# A minibinder on ribosomal protein L9

The binder covers one face of a helix in 50S ribosomal protein L9 from an Oscillospiraceae bacterium, together with the following loop and a nearby strand. This surface mixes charged side chains with alanines and isoleucines, and the 63-residue binder meets it with helices 1 and 3. All structures and outcomes here are computational predictions, with no experimental measurements behind them.

Target sequence: MAVEADNAALNELKNREEAAAHHKKEEIAAANETAARLDGKTVEIKAKAGAGGKLFGSVTSKEIAAEIKNTLGIEIDRKKMQVADIKNFGEYTAEIKLYHGITAKLTVKVSE

Starting binder: SPERERRERFVKNAIAILRELFGEKAVRAFLKVVKKNAGKPTDRFLSLLAKAFRPLLYLFSNQ

Computed backbone of the complex, before any changes:
Amino acid sequence: MAVEADNAALNELKNREEAAAHHKKEEIAAANETAARLDGKTVEIKAKAGAGGKLFGSVTSKEIAAEIKNTLGIEIDRKKMQVADIKNFGEYTAEIKLYHGITAKLTVKVSE
Amino acid sequence: SPERERRERFVKNAIAILRELFGEKAVRAFLKVVKKNAGKPTDRFLSLLAKAFRPLLYLFSNQ
């Protein structure tokens, strides 16, 4: 009978929607908790520079993410990080998109 | 101040999310937690607010 198949299909759709809603709430909560721990923090990266203060290498989002994990114990997706090219000593702002509407701003201090 | 900016940014974003999803009742519940913890150091304040935020997502989602 088509009615029984329709009921089973409706129940499965409900279950998938409830699981998706639960997953979304978990993502928002996790992003908010990560933002609370990460936003406004400073990480330091030691680098060497040549004549004129230009760095011998570059400081990339990979190195910044590694330092965040090492010093703060937080794993982030480096693809979600936005930061200017770091070619000199100084302080830079890295912006990390944790979820739509939830970002954390981090200061990256490059010295020595 | 950098600490004031951290507090304000977190609270503003949390309020925007709760208002969008559940309306003013959820916002008012969250603001009570904000006021209760306003005197704490910033890291403690933000940690407690993040912890309080999670159950609000579930409390109001069934209404």
């Amino acid at each position: 009978m088509a009615v029984e198949a329709d009921n089973a299909a409706l129940n499965e759709l409900k279950n998938r929607e409830e699981a998706a809603a639960h997953h979304k709430k978990e993502e928002i909560a996790a992003a908010n908790e990560t933002a609370a721990r990460l936003d406004g923090k400073t990480v330091e990266i030691k680098a060497k520079a040549g004549a004129g203060g230009k760095l011998f290498g570059s400081v990339t989002s990979k190195e910044i993410a590694a330092e965040i994990k090492n010093t703060l114990g937080i794993e982030i997706d480096r693809k979600k990080m936005q930061v200017a090219d770091i070619k000199n000593f100084g302080e830079y702002t890295a912006e990390i998109k944790l979820y739509h509407g939830i970002t954390a701003k981090l200061t990256v201090k490059v010295s020595e | 101040s950098p600490e004031r900016e951290r507090r304000e940014r977190f609270v503003k974003n949390a309020i925007a999310i709760l208002r969008e999803l559940f309306g003013e009742k959820a916002v008012r519940a969250f603001l009570k937690v904000v006021k209760k913890n306003a005197g704490k150091p910033t890291d403690r304040f933000l940690s407690l607010l993040a912890k309080a935020f999670r159950p609000l997502l579930y409390l109001f989602s069934n209404q």

Each mutant is built on the current lead, initially the starting binder, and compared with it.

## The target's helix and adjoining loop

What does R54M, in binder helix 3, do?

Result: The mutant underperforms badly in silico. Arg54 forms salt bridges with the target's Glu26 and Glu33 and rests against Ala29. Methionine is long but uncharged, so it cannot replace those bridges, and no reliable complex is predicted.

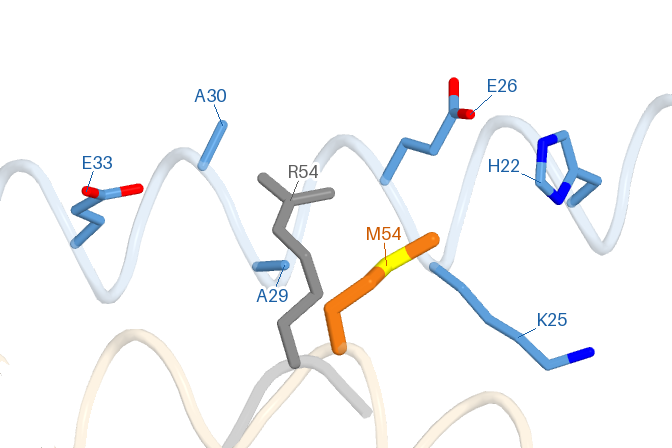
R54M near target Glu26, Ala29 and Glu33, with the old side chain gray, the new one orange and target residues blue. In every panel, a dashed line is a polar contact in that particular model; the text goes by what most predictions agree on, which may be fewer bonds.

How does R6N, in helix 1, fare?

Result: It falls far short of the current lead computationally. Arg6 hydrogen-bonds to the backbone of target Asp39 and lies against Gly40, despite the like charge of nearby Lys41. The mutant has no dependable pose, perhaps because asparagine is too short to reach this loop.

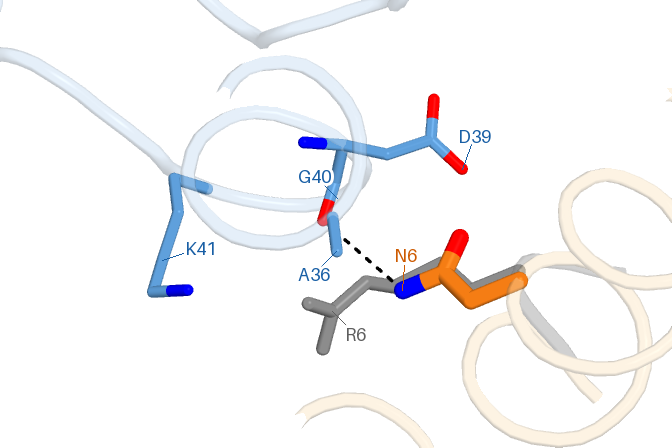
R6N near target Asp39, Gly40 and Lys41.

What follows from L57R, in helix 3?

Result: In silico, it underperforms by a wide margin. Leu57 sits against the target's Lys25, Ile28 and Ala29. Arginine would bring positive charge to a largely nonpolar patch beside a lysine, which may be why the placement becomes uncertain.

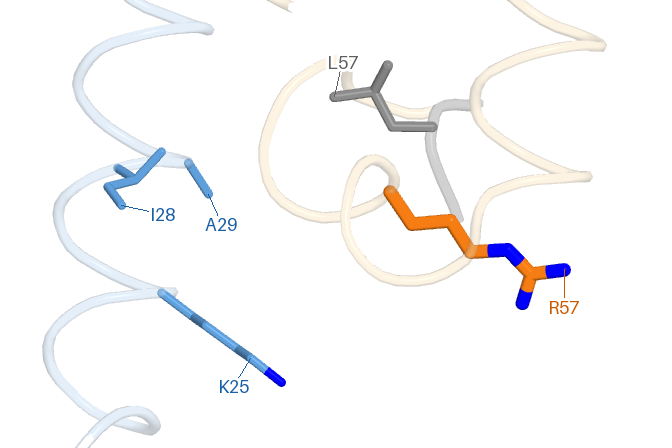
L57R with target Lys25, Ile28 and Ala29.

How does position 54 respond to R54Y?

Result: This mutant also underperforms heavily in silico. Tyrosine can donate a hydrogen bond, but it lacks the charge that pairs Arg54 with two target glutamates. No convincing complex emerges.

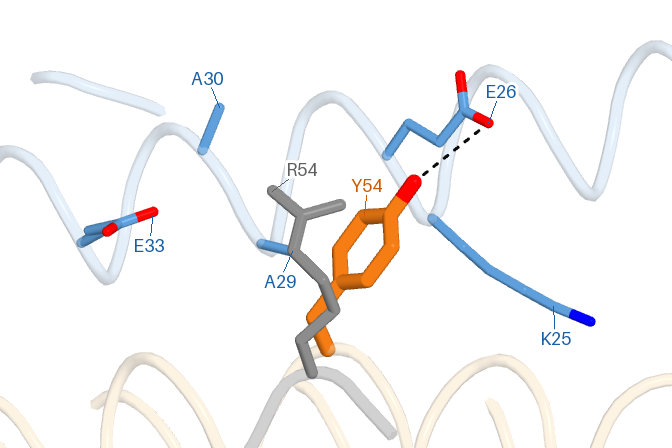
R54Y near target Glu26, Ala29 and Glu33.

## The target-facing side of helix 1

What is the effect of F22Y?

Result: It outperforms in silico and becomes the current lead. Phe22 has no consistent target contact, while Tyr22 only grazes the target's Lys25, and binder Ser61 loses its packing against that lysine. A hydroxyl may suit this polar edge, but the contacts do not explain the gain.

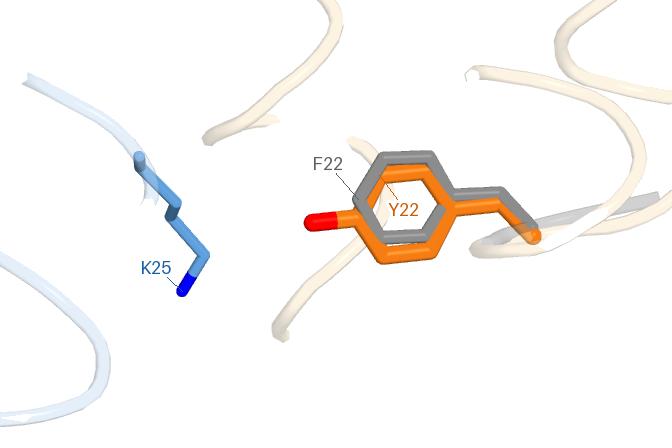
F22Y beside target Lys25.

What happens when F10M is paired with L46Y in helix 3?

Result: The pair underperforms severely in silico. In the current lead, Phe10 lies against target Asn32 and Ala36, and Leu46 also touches Ala36. The mutant cannot be placed with confidence, and this comparison cannot separate the two substitutions.

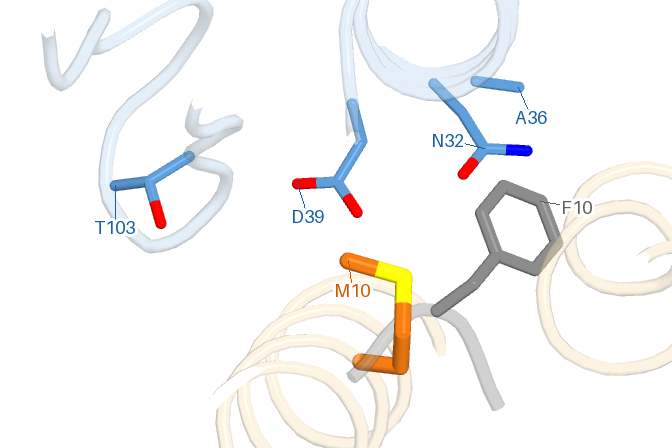
F10M near target Asn32, Ala36, Asp39 and Thr103.

And F10M by itself?

Result: Again the computed shortfall is large, with no reliable pose. A flexible methionine probably cannot cover Asn32 and Ala36 as a flat ring does. F10M is enough to cause such a loss, leaving the effect of L46Y unknown.

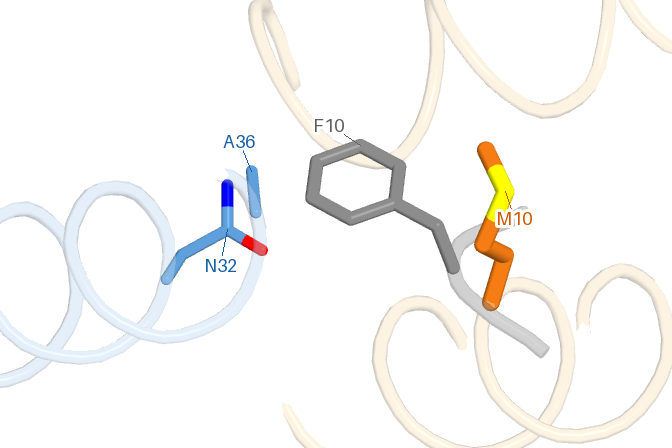
F10M with target Asn32 and Ala36.

## Around the target's Lys25 and glutamates

How does Y58D, in helix 3, compare?

Result: It greatly underperforms the current lead in silico. Tyr58 hydrogen-bonds to target His22 and Glu26 while packing against His22 and Lys25. Aspartate removes the ring and brings negative charge near Glu26, and either could account for the uncertain pose.

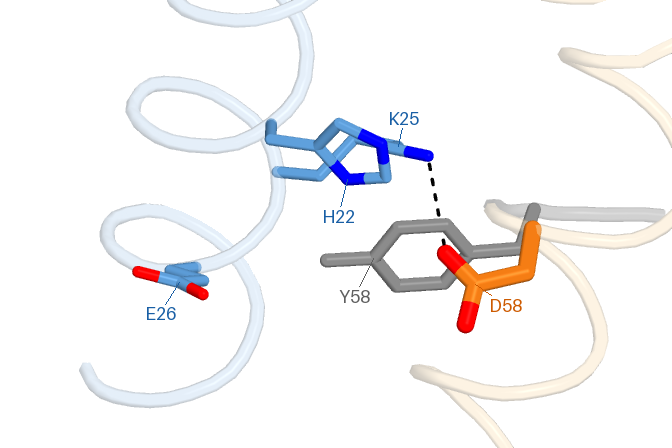
Y58D with target His22, Lys25 and Glu26.

What does A50K, in the same helix, do?

Result: The mutant underperforms sharply in silico. Ala50 fits against the target's Glu33. Lysine could in principle pair with that glutamate, yet no credible complex is predicted, suggesting too little room for a long side chain.

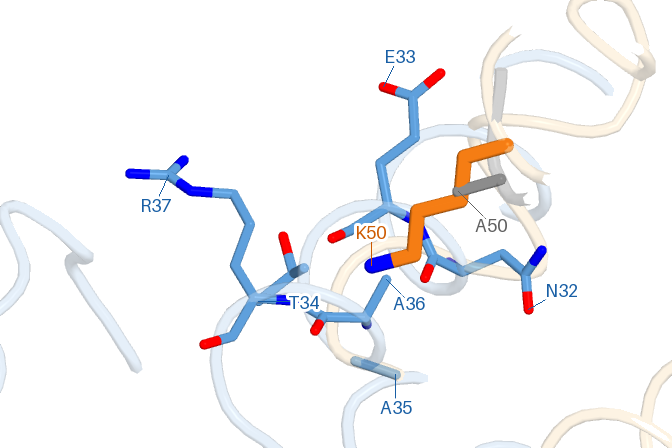
A50K, overlaid on the earlier design's pose, near target Asn32, Glu33 and Ala36.

What about Y22D, in helix 1?

Result: Computationally, it trails far behind. Tyr22's faint contact with target Lys25 hardly explains why the pose is lost. Since phenylalanine and tyrosine both support a complex, the ring may matter, possibly for the binder's own packing.

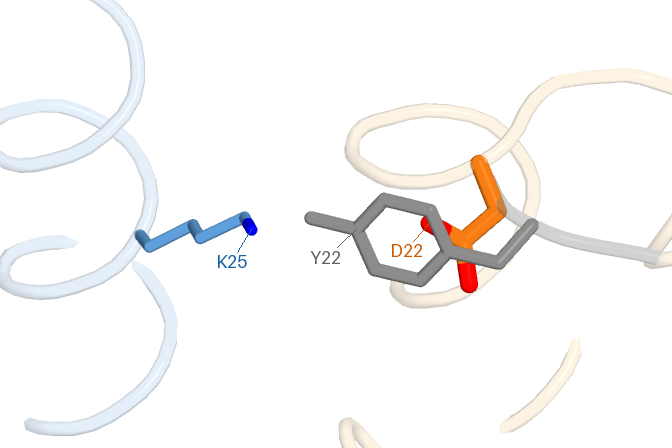
Y22D beside target Lys25.

How does R54L fare?

Result: It underperforms drastically in silico, without a trustworthy pose. Leucine suits a helix and could touch target Ala29, but it offers no charge to Glu26 or Glu33. All three neutral replacements fare badly, which points to the salt bridges as Arg54's key contribution.

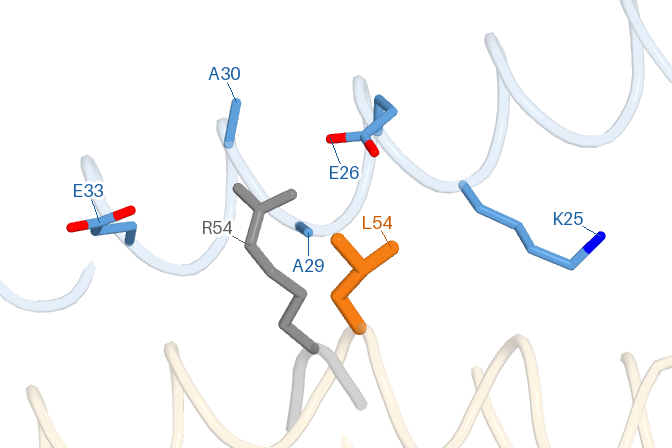
R54L near target Glu26, Ala29 and Glu33.

## Where helices 1 and 3 meet the target

What changes with A14N, in helix 1?

Result: The mutant outperforms by a wide margin in silico and becomes the current lead, retaining Tyr22. Ala14 makes no lasting target contact, whereas Asn14 hydrogen-bonds to the target's Asn32. Binder Phe10 also gains packing against Ala35. Pairing two amides, each able to donate and accept hydrogen bonds, plausibly seats this helix better.

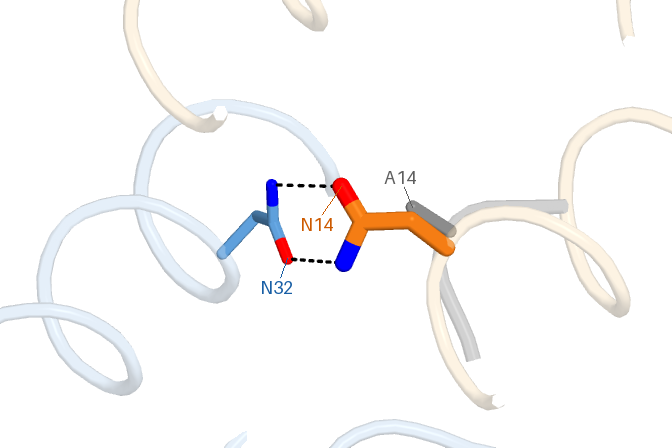
A14N with target Asn32.

What do R9I, in helix 1, and Y58F do together?

Result: They underperform in silico. Arg9's salt bridge to target Asp39 disappears, and Ile9 finds no stable partner. Phe58 packs against His22, Lys25 and Glu26 but lacks the hydroxyl for Tyr58's hydrogen bonds, while binder Leu57 loses contact with Lys25. The lost polar interactions are a likely cause, though neither substitution is tested alone.

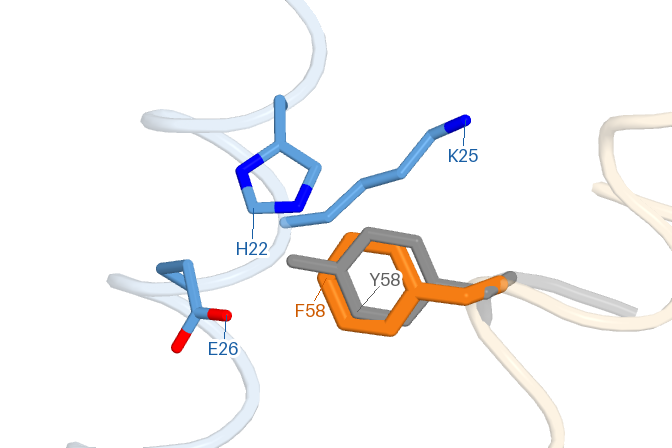
Y58F with target His22, Lys25 and Glu26.

How does position 10 respond to F10L?

Result: A large computed drop follows. Phe10 now covers target Asn32, Ala35 and Ala36, and with leucine the pose becomes unreliable. Taken with methionine, this suggests that the site needs the ring's breadth as well as its nonpolar character.

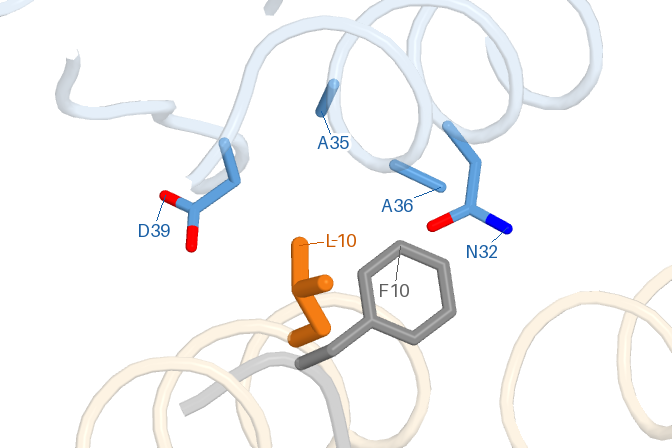
F10L near target Asn32, Ala35 and Ala36.

What is the outcome of A50M?

Result: It strongly underperforms in silico. Met50 still touches target Glu33, and binder Ile17 gains contact with Ile28, but Phe10 loses Ala35 and Leu46 loses Ala36. As with lysine, bulk is the probable obstacle, here apparently shifting the neighboring packing.

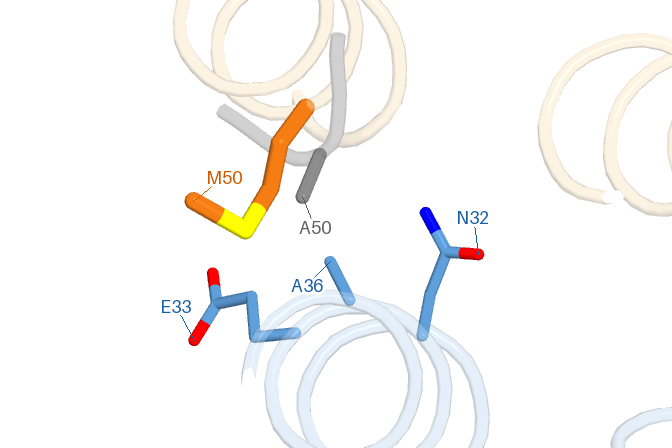
A50M with target Asn32, Glu33 and Ala36.

How do N13Q, in helix 1, and S61A, in helix 3, fare together?

Result: This mutant outperforms in silico, and both substitutions enter the current lead. Asn13 only brushes target Gly101 and Thr103. The longer Gln13 packs against Ile102 and hydrogen-bonds to both the backbone and side chain of Thr103. Position 61 touches Lys25 before and after, and binder Arg9 gains packing against Lys105. Reaching the strand is a plausible benefit, but the credit cannot be divided between the substitutions.

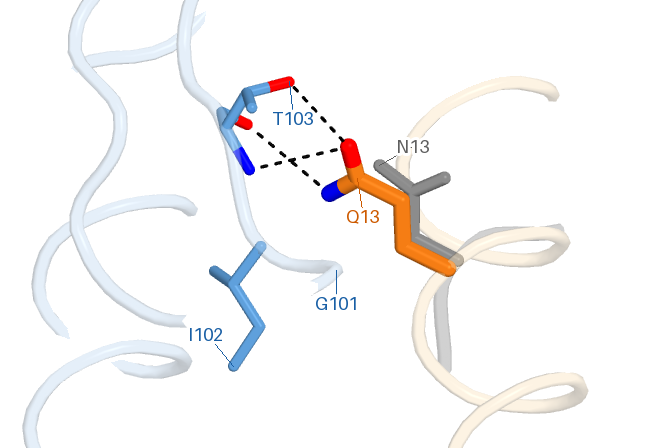
N13Q with target Gly101, Ile102 and Thr103.

What does P55Y, in helix 3, do?

Result: It performs about level with the current lead in silico and is not kept. Neither proline nor tyrosine makes a persistent target contact here, consistent with a position outside the interface.

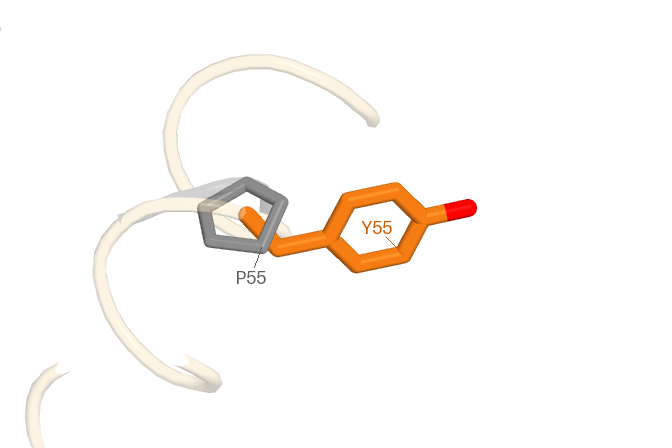
P55Y, with no target residue close enough to be drawn.

## The whole interface

The best design carries N13Q, A14N, F22Y and S61A. It far outperforms the starting binder in silico, and its interface is predicted with confidence.

Final binder: SPERERRERFVKQNIAILRELYGEKAVRAFLKVVKKNAGKPTDRFLSLLAKAFRPLLYLFANQ

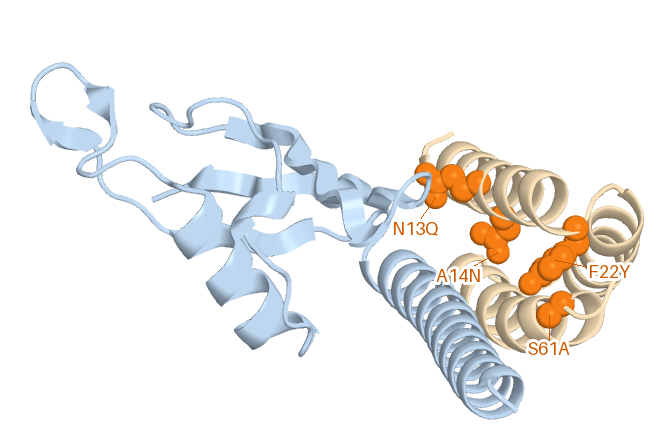
The final complex, with the target pale blue, the binder pale orange and side chains that differ from the start as orange spheres.

Along binder helix 3, the predictions favor positively charged Arg54 between the target's Glu26 and Glu33, a small Ala50 against Glu33, and nonpolar Leu57 over Ile28 and Ala29. Tyr58 supplies a ring for the target's His22 and Lys25 and a hydroxyl for Glu26.

Along helix 1, they favor long Arg6 at the target's Asp39 loop, aromatic Phe10 over Asn32, Ala35 and Ala36, an amide at position 14 facing Asn32, and tyrosine at position 22. Arg9, Gln13 and Ala61 belong to the favored design, but their substitutions are tested only in pairs.

The predictions argue against neutralizing position 54, enlarging 50, shortening 6, putting positive charge at 57, or giving up the rings at 10, 22 and 58.